Redesigning a minibinder against phosphoribosyl-AMP cyclohydrolase

The target is phosphoribosyl-AMP cyclohydrolase from Methanococcoides burtonii: MIDLDTLKFDGNGLIGAIAQDNRTGEVLMFAFMNREALEKTIETGIAHYWSRSRQKLWKKGESSGHMQKVHELLIDCDMDAIILKISQEGGACHTGYRSCFYRNIEGDVVGEKVFDPADVY

The starting design is an 87-residue minibinder: GRREERILRRIIRRLEEHYESLVAAVAEQSRRGPVTLEEIHEALDAFDDQASELVEEARANGVSVKGIHPAFRRLEARLIRFARENQ

In silico complex, binder last:
């Protein structure tokens, strides 16, 4: 395992992370990690992020039970970004889409909507 | 047993109360114009944060969190639908 001290966290102690579907290659979301989040991710194999708005550790999917299992961590050549290769049931986006990147720059919805049978009356 | 069931029911009731509060907040926002995507994201993030605290409470009391997950998923889906209907 590489020395985590070689990673280039920004001035707020954060590094950018992309969650990518390990099976399909789809980019699911972008978030930030601090050192604690990265260490917990490595230790547990479950993705942990840092919420800038709440200033706390964030375990994606903890409430739903659809957590992100990490299969691989890739680090870019400049040591300042991470890819998490993950598996997750359901949608990565709170708005019900598989990916948080569900709209193009023209504003069109292009992403896959995830249906949850528990929605139905 | 009975203690764990009581704690789980209380947690699910509190989760439902959080959901109701967020529905009321979205409804109030909609009186000022269509609810924005940012406002929808904020409501859903708040709901997830509130639920995460209840999950930690369940763990602290030795209560299985698996009983919380389907309730959260159902209420989250309803919140999404409600918020989108007010866009």
């Amino acid at each position: 395992m590489i020395d985590l001290d070689t990673l280039k966290f920004d001035g707020n102690g954060l590094i950018g992370a992309i969650a990518q579907d390990n099976r399909t290659g789809e980019v699911l979301m972008f978030a930030f990690m601090n050192r604690e989040a990265l260490e917990k991710t490595i230790e547990t194999g479950i993705a942990h992020y840092w919420s800038r708005s709440r200033q706390k550790l964030w375990k994606k999917g903890e409430s739903s039970g659809h957590m992100q299992k990490v299969h691989e961590l890739l680090i870019d050549c400049d040591m300042d970004a991470i890819i998490l290769k993950i598996s997750q049931e359901g949608g990565a986006c709170h708005t019900g889409y598989r990916s948080c990147f569900y709209r193009n720059i023209e504003g069109d919805v292009v992403g896959e909507k995830v249906f949850d049978p528990a929605d139905v009356y | 047993g009975r203690r764990e069931e009581r704690i789980l029911r209380r947690i699910i009731r509190r989760l439902e109360e959080h959901y109701e509060s967020l529905v009321a907040a979205v409804a109030e926002q909609s009186r000022r114009g269509p609810v924005t995507l940012e406002e929808i994201h904020e409501a859903l993030d708040a709901f997830d944060d509130q639920a995460s605290e209840l999950v930690e409470e369940a763990r602290a009391n030795g209560v299985s969190v698996k009983g919380i997950h389907p309730a959260f998923r159902r209420l989250e889906a309803r919140l999404i639908r409600f918020a989108r209907e007010n866009q």

All structures here, and the effect of every substitution, are predicted rather than measured.

The binder sits on the target through its second and third helices. Helix 2 lays a largely acidic face along target Arg54, Lys56, Glu62, Ser63 and His94. Helix 3 covers the target from Glu62 to Gly65 and reaches its Thr95, Lys113 and Tyr121. Each mutant is built on the working design, the best so far, and compared with it.

1. The first mutant has tyrosine in place of Leu44 and Arg81, valine in place of Asp48 and lysine in place of Arg59. Leu44 rests on target His94 and Thr95, Asp48 hydrogen-bonds to target Ser63, Arg59 pairs with target Glu62, and Arg81 is peripheral. It underperforms badly in silico. No reliable pose emerges, perhaps because central packing and hydrogen bonding are disturbed together.

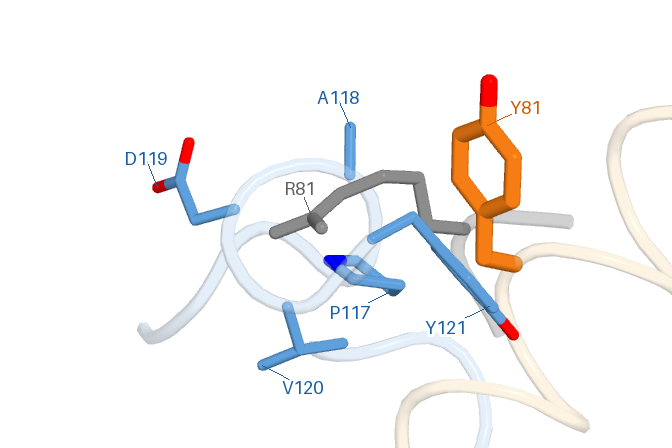
Tyrosine (orange) in place of binder Arg81 (gray), with target Pro117 to Tyr121 in blue. Only one of the repeated predictions is pictured each time, with dashes for its possible hydrogen bonds; the discussion ignores those that don't recur across predictions.

2. Glutamate goes in place of Leu37 and Asp45, glutamine in place of Glu39 and alanine in place of Ile80. Leu37 lies against target Arg103, and Glu39 has no lasting partner. Asp45 hydrogen-bonds to target His94, which Ile80 grazes. In silico, this set underperforms by a wide margin. Its placement is uncertain, and no single substitution can be blamed.

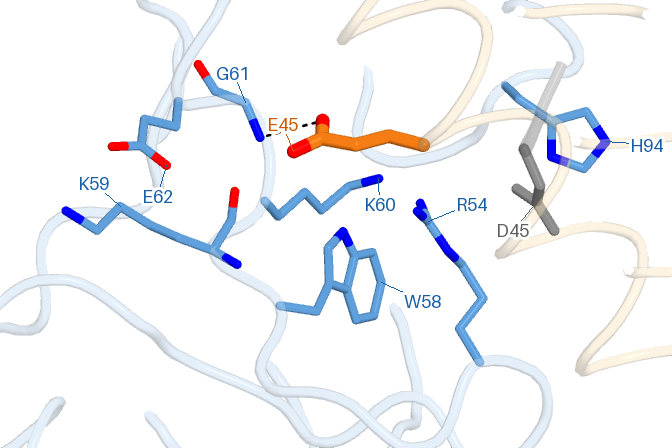
Glutamate in place of binder Asp45, with target Arg54, Trp58, Glu62 and His94.

3. Helix 3 takes tyrosine in place of Phe72, which covers target Ser63 and Ser64, and glutamate in place of Arg84, which hydrogen-bonds to the target's Thr95 backbone near its Lys113. The mutant outperforms the start in silico and becomes the working design. Tyr72 keeps the ring's packing, while Glu84 forms a salt bridge with target Lys113. Turning repulsion into attraction is a plausible reason, though the tyrosine may contribute.

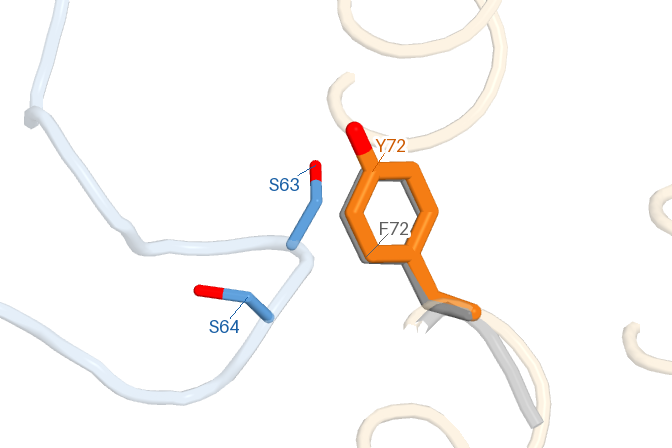
Tyrosine in place of binder Phe72, with target Ser63 and Ser64.

4. This mutant carries lysine in place of Ile40, arginine in place of Pro70, and glutamine in place of Glu56 and Glu76. Glu56 pairs with target Lys56, Ile40 and Glu76 skim target Thr95 and His94 respectively, and Pro70 has no regular contact. It far outperforms the working design in silico and replaces it. Gln56 hydrogen-bonds to target Glu62 and Gln76 to the target's His94 backbone, while binder Glu53 takes over the salt bridge to Lys56. Neutral amides may suit these sites better than acids, although Lys40 and Arg70 could help indirectly.

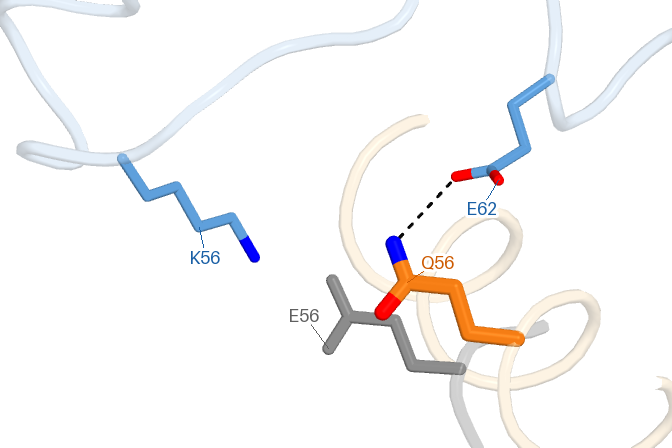
Glutamine in place of binder Glu56, with target Lys56 and Glu62.

5. Next come glutamate in place of Gln56, arginine in place of His69, glutamine in place of Arg73 and serine in place of Arg74. Gln56 and His69 hydrogen-bond to target Glu62, Arg73 bonds to the target's Ser64 backbone, and both arginines meet target Asp119. The combination underperforms severely in silico. It finds no dependable pose, possibly because several polar anchors change at once.

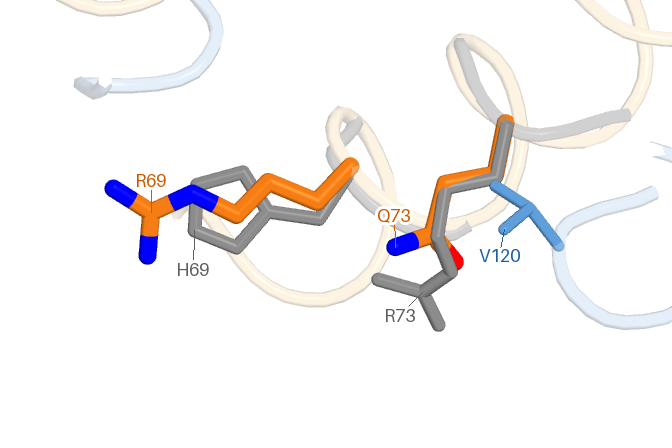
Glutamine in place of binder Arg73 and arginine in place of His69, with target Val120 and the old binder overlaid on the new pose.

6. Tyrosine stands in place of Ala51, which brushes target Ser63, and glycine in place of Ser52, which hydrogen-bonds to target Glu62 and Ser63. The pair greatly underperforms in silico, with no convincing placement. A ring may not fit here, and glycine both removes a hydroxyl and tends to loosen helices.

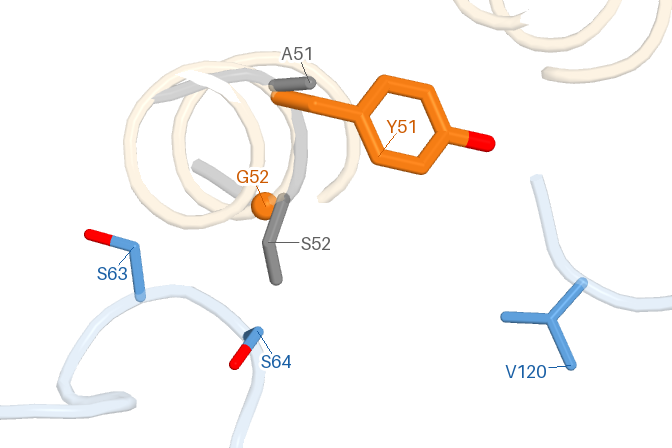
Glycine in place of binder Ser52 and tyrosine in place of Ala51, with target Ser63, Ser64 and Val120 and the old binder overlaid on the new pose.

7. The substitutions are asparagine in place of His41, threonine in place of Asp48, tryptophan in place of Asp49 and histidine in place of Arg74. The old residues contact, in order, target Tyr102, Ser63, the Arg54 and Lys56 pair, and Asp119. This mutant underperforms heavily in silico. Without a trustworthy pose, the cause stays open.

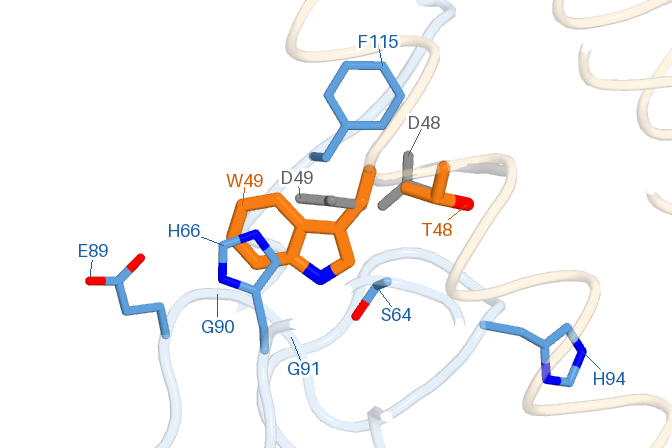
Tryptophan in place of binder Asp49 and threonine in place of Asp48, with target Ser64, His66 and His94 and the old binder overlaid on the new pose.

8. Valine goes in place of Asp45, a hydrogen-bond partner of target His94, and glutamine in place of Asp49, which forms salt bridges with target Arg54 and Lys56. Outperforming slightly in silico, the mutant becomes the working design. Val45 rests against His94, binder Asp48 gains a hydrogen bond to that histidine, and Gln49 hydrogen-bonds to Arg54. This face apparently needs less negative charge than it had.

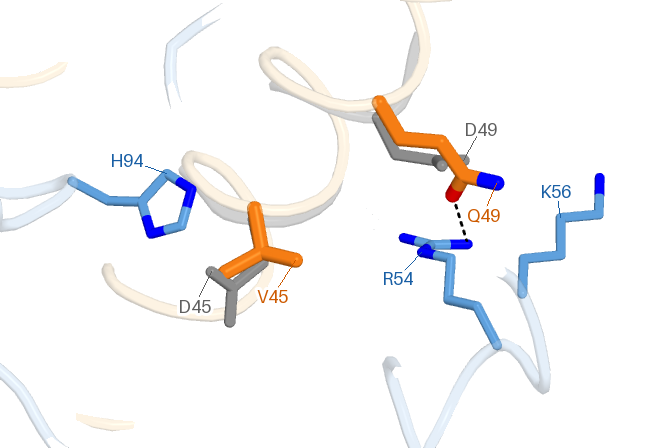
Glutamine in place of binder Asp49 and valine in place of Asp45, with target Arg54, Lys56 and His94.

9. This mutant has alanine in place of Arg31, aspartate in place of Gln49, glutamate in place of Gln76 and phenylalanine in place of Ile80. Arg31 lies off the interface, and the others touch target Arg54, His94 and Thr95 respectively. It underperforms in silico. Asp49 regains its salt bridges and Phe80 reaches target Lys113, but Glu76 lacks the backbone hydrogen bond and sits near target Asp116 and Asp119. Repulsion may be part of the cost.

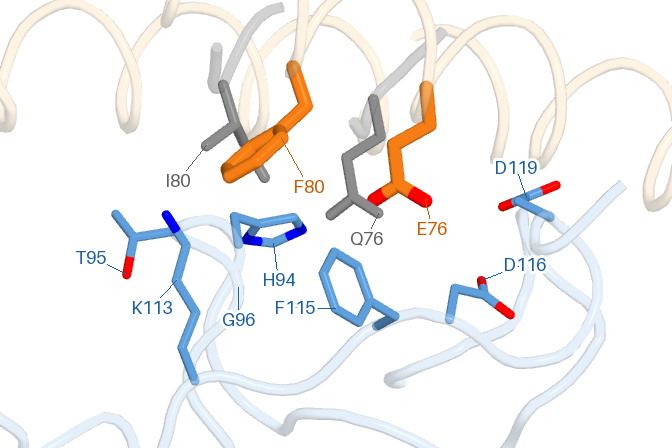
Phenylalanine in place of binder Ile80 and glutamate in place of Gln76, with target His94, Thr95, Lys113, Asp116 and Asp119.

10. Tryptophan is tried in place of Ala46, which grazes target Arg54, with glutamine in place of Arg59, which pairs with target Glu62 near target Lys59. In silico, the result underperforms. Trp46 finds no stable partner and Gln59 hardly reaches Glu62, suggesting that the salt bridge is worth the nearby like charge.

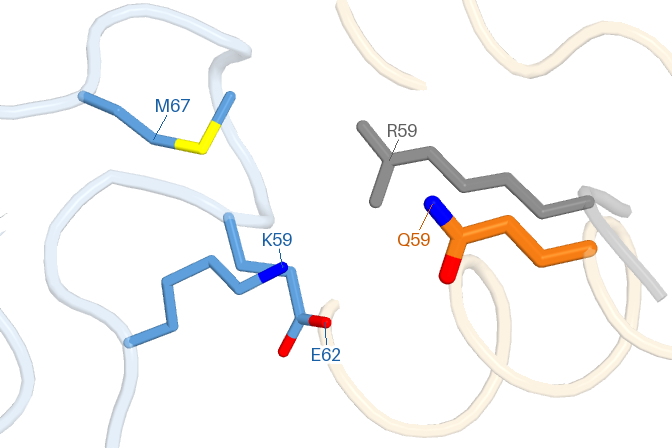
Glutamine in place of binder Arg59, with target Lys59, Glu62 and Met67.

11. Aspartate in place of Gln49 and phenylalanine in place of Ile80 now appear by themselves, changing residues that touch target Arg54 and Thr95. They underperform in silico. Asp49 pairs with target Arg54 and Lys56, and Phe80 spreads over target Thr95, Lys113 and Phe115. Binder Ala51 and Ser52 lose their packing, but the contacts offer no clear explanation.

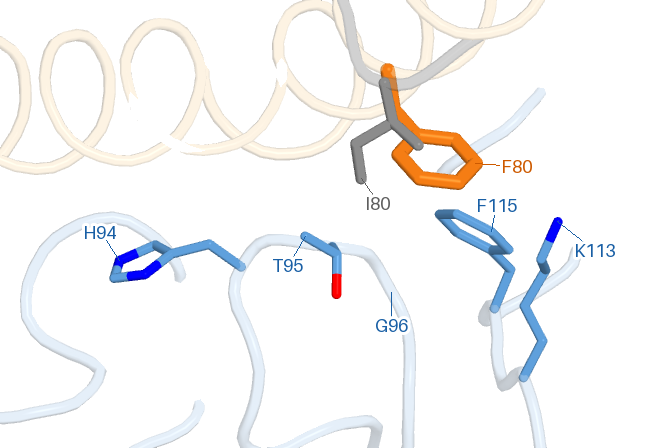
Phenylalanine in place of binder Ile80, with target Thr95, Lys113 and Phe115.

12. Alanine comes in place of Ser52, which lies against target Glu62, and tyrosine in place of Arg73, which links the target's Ser64 backbone, His66 and Asp119. The mutant underperforms sharply in silico. Ala52 makes only glancing contact, and Tyr73 turns to target Phe115 and Val120. Aromatic packing seems a poor exchange for arginine's hydrogen bond and salt bridge, though losing the serine may also matter.

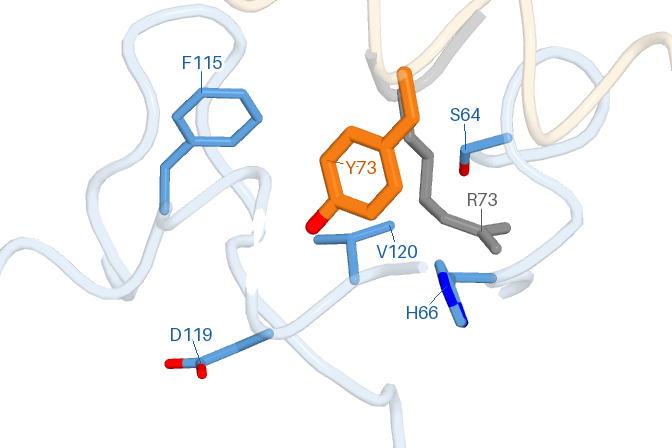
Tyrosine in place of binder Arg73, with target Ser64, His66, Phe115, Asp119 and Val120.

13. With tryptophan in place of Ala77, which touches target Val120, and serine in place of Ile80, which touches target Thr95, the design underperforms in silico. Trp77 still meets Val120, but Ser80 scarcely reaches Thr95, and binder Gln76 loses its backbone hydrogen bond. The redistributed bulk may shift helix 3.

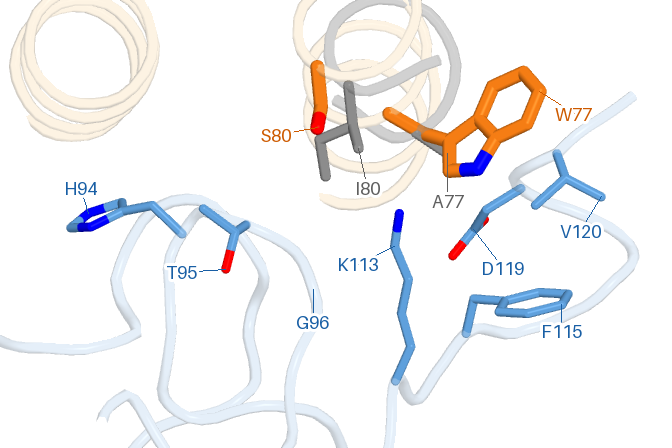
Serine in place of binder Ile80 and tryptophan in place of Ala77, with target His94, Thr95 and Val120.

14. Here aspartate goes in place of Leu37, glutamine in place of Leu44, and threonine in place of Ala51 and Arg81. Leu37 contacts target Arg103, Leu44 target His94 and Thr95, and Ala51 target Ser63, while Arg81 skims target Tyr121. By a large margin, the mutant underperforms in silico. Its pose is unresolved, perhaps because polar groups replace nonpolar packing along helix 2.

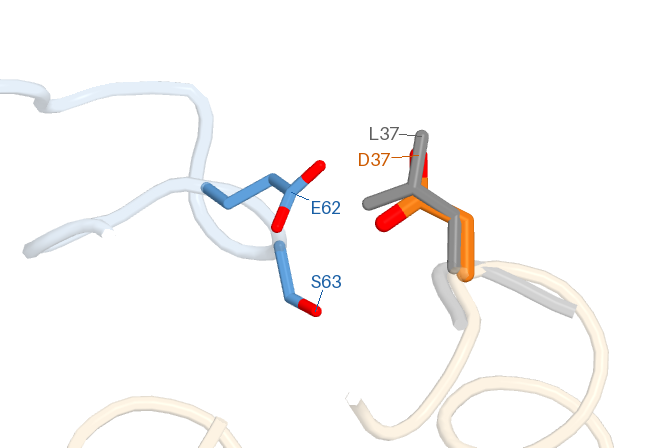
Aspartate in place of binder Leu37, with target Glu62 and Ser63 and the old binder overlaid on the new pose.

15. Glutamate in place of Leu37 and aspartate in place of Gln49 alter the partners of target Arg103 and Arg54. In silico, the mutant is about level with the working design, which stays. Glu37 keeps the packing on Arg103 and adds a salt bridge, and Asp49 pairs with target Lys56, but binder Arg73 loses its bridge to target Asp119. Gains and losses may cancel. The result hints that Phe80 is the liability in mutant 11, unless Glu37 is compensating here.

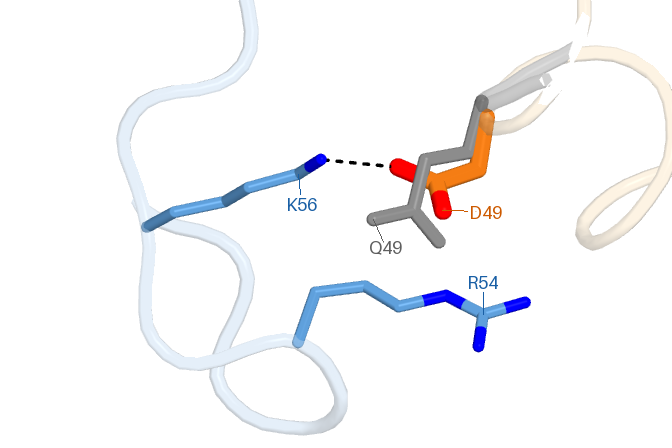
Aspartate in place of binder Gln49, with target Arg54 and Lys56.

16. Histidine sits in place of Tyr72, which covers target Ser63 and Ser64, and aspartate in place of Glu84, the partner of target Lys113. This mutant strongly underperforms in silico. Those contacts survive and His72 adds a hydrogen bond to Ser63, so local contacts do not explain the drop. The smaller side chains may reseat the binder, whose Glu53 and Gln76 lose their polar bonds as its Lys40 nears target Lys113.

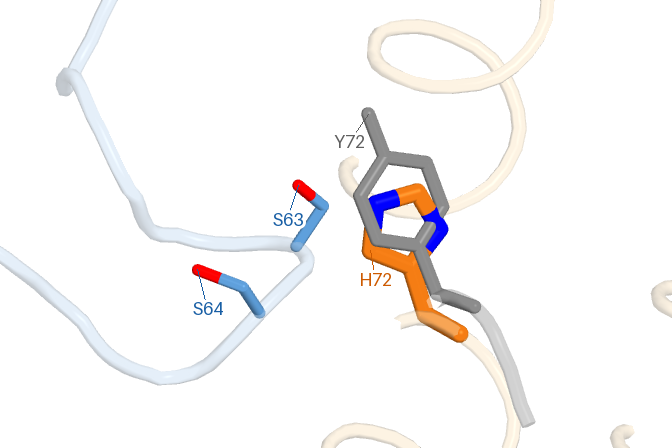
Histidine in place of binder Tyr72, with target Ser63 and Ser64.

The best design is mutant 8, which also carries the substitutions of mutants 3 and 4 and far outperforms the start in silico: GRREERILRRIIRRLEEHYESLVAAVAEQSRRGPVTLEEKHEALVAFDQQASELVQEARANGVSVKGIHRAYRRLQARLIRFAEENQ

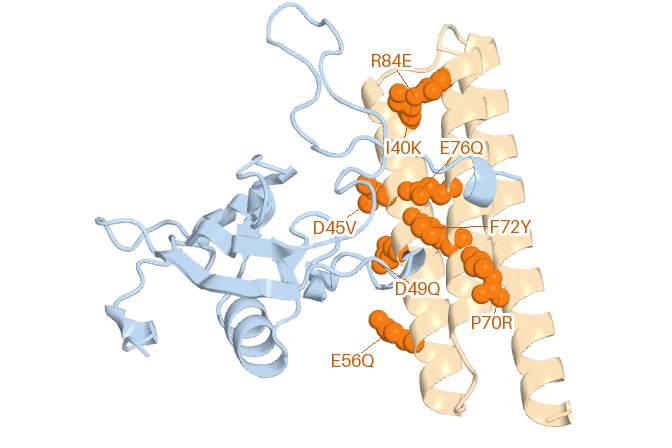
The final complex, with the target pale blue, the binder pale orange and side chains that differ from the start as orange spheres.

On helix 2, the predictions favor nonpolar Leu44 and Val45 against target His94, with Asp48 hydrogen-bonding to target Ser63 and His94, and Gln49 to target Arg54. Around target Glu62 and Ser63, they favor small Ala51 and Ser52, neutral Gln56 and positive Arg59.

On helix 3, they favor His69, Tyr72 and Arg73 over the target's Glu62 to His66 stretch, Gln76 at its His94 backbone, Ala77 and Ile80 for packing, and Glu84 opposite its Lys113.

Most of these preferences rest on grouped substitutions. With that caution, the predictions argue against like charges near target Lys113 or Asp119, extra bulk at binder positions 51, 77 and 80, and giving up the binder's Asp48, Arg59 or Arg73. Added salt bridges alone do not reliably improve predicted binding.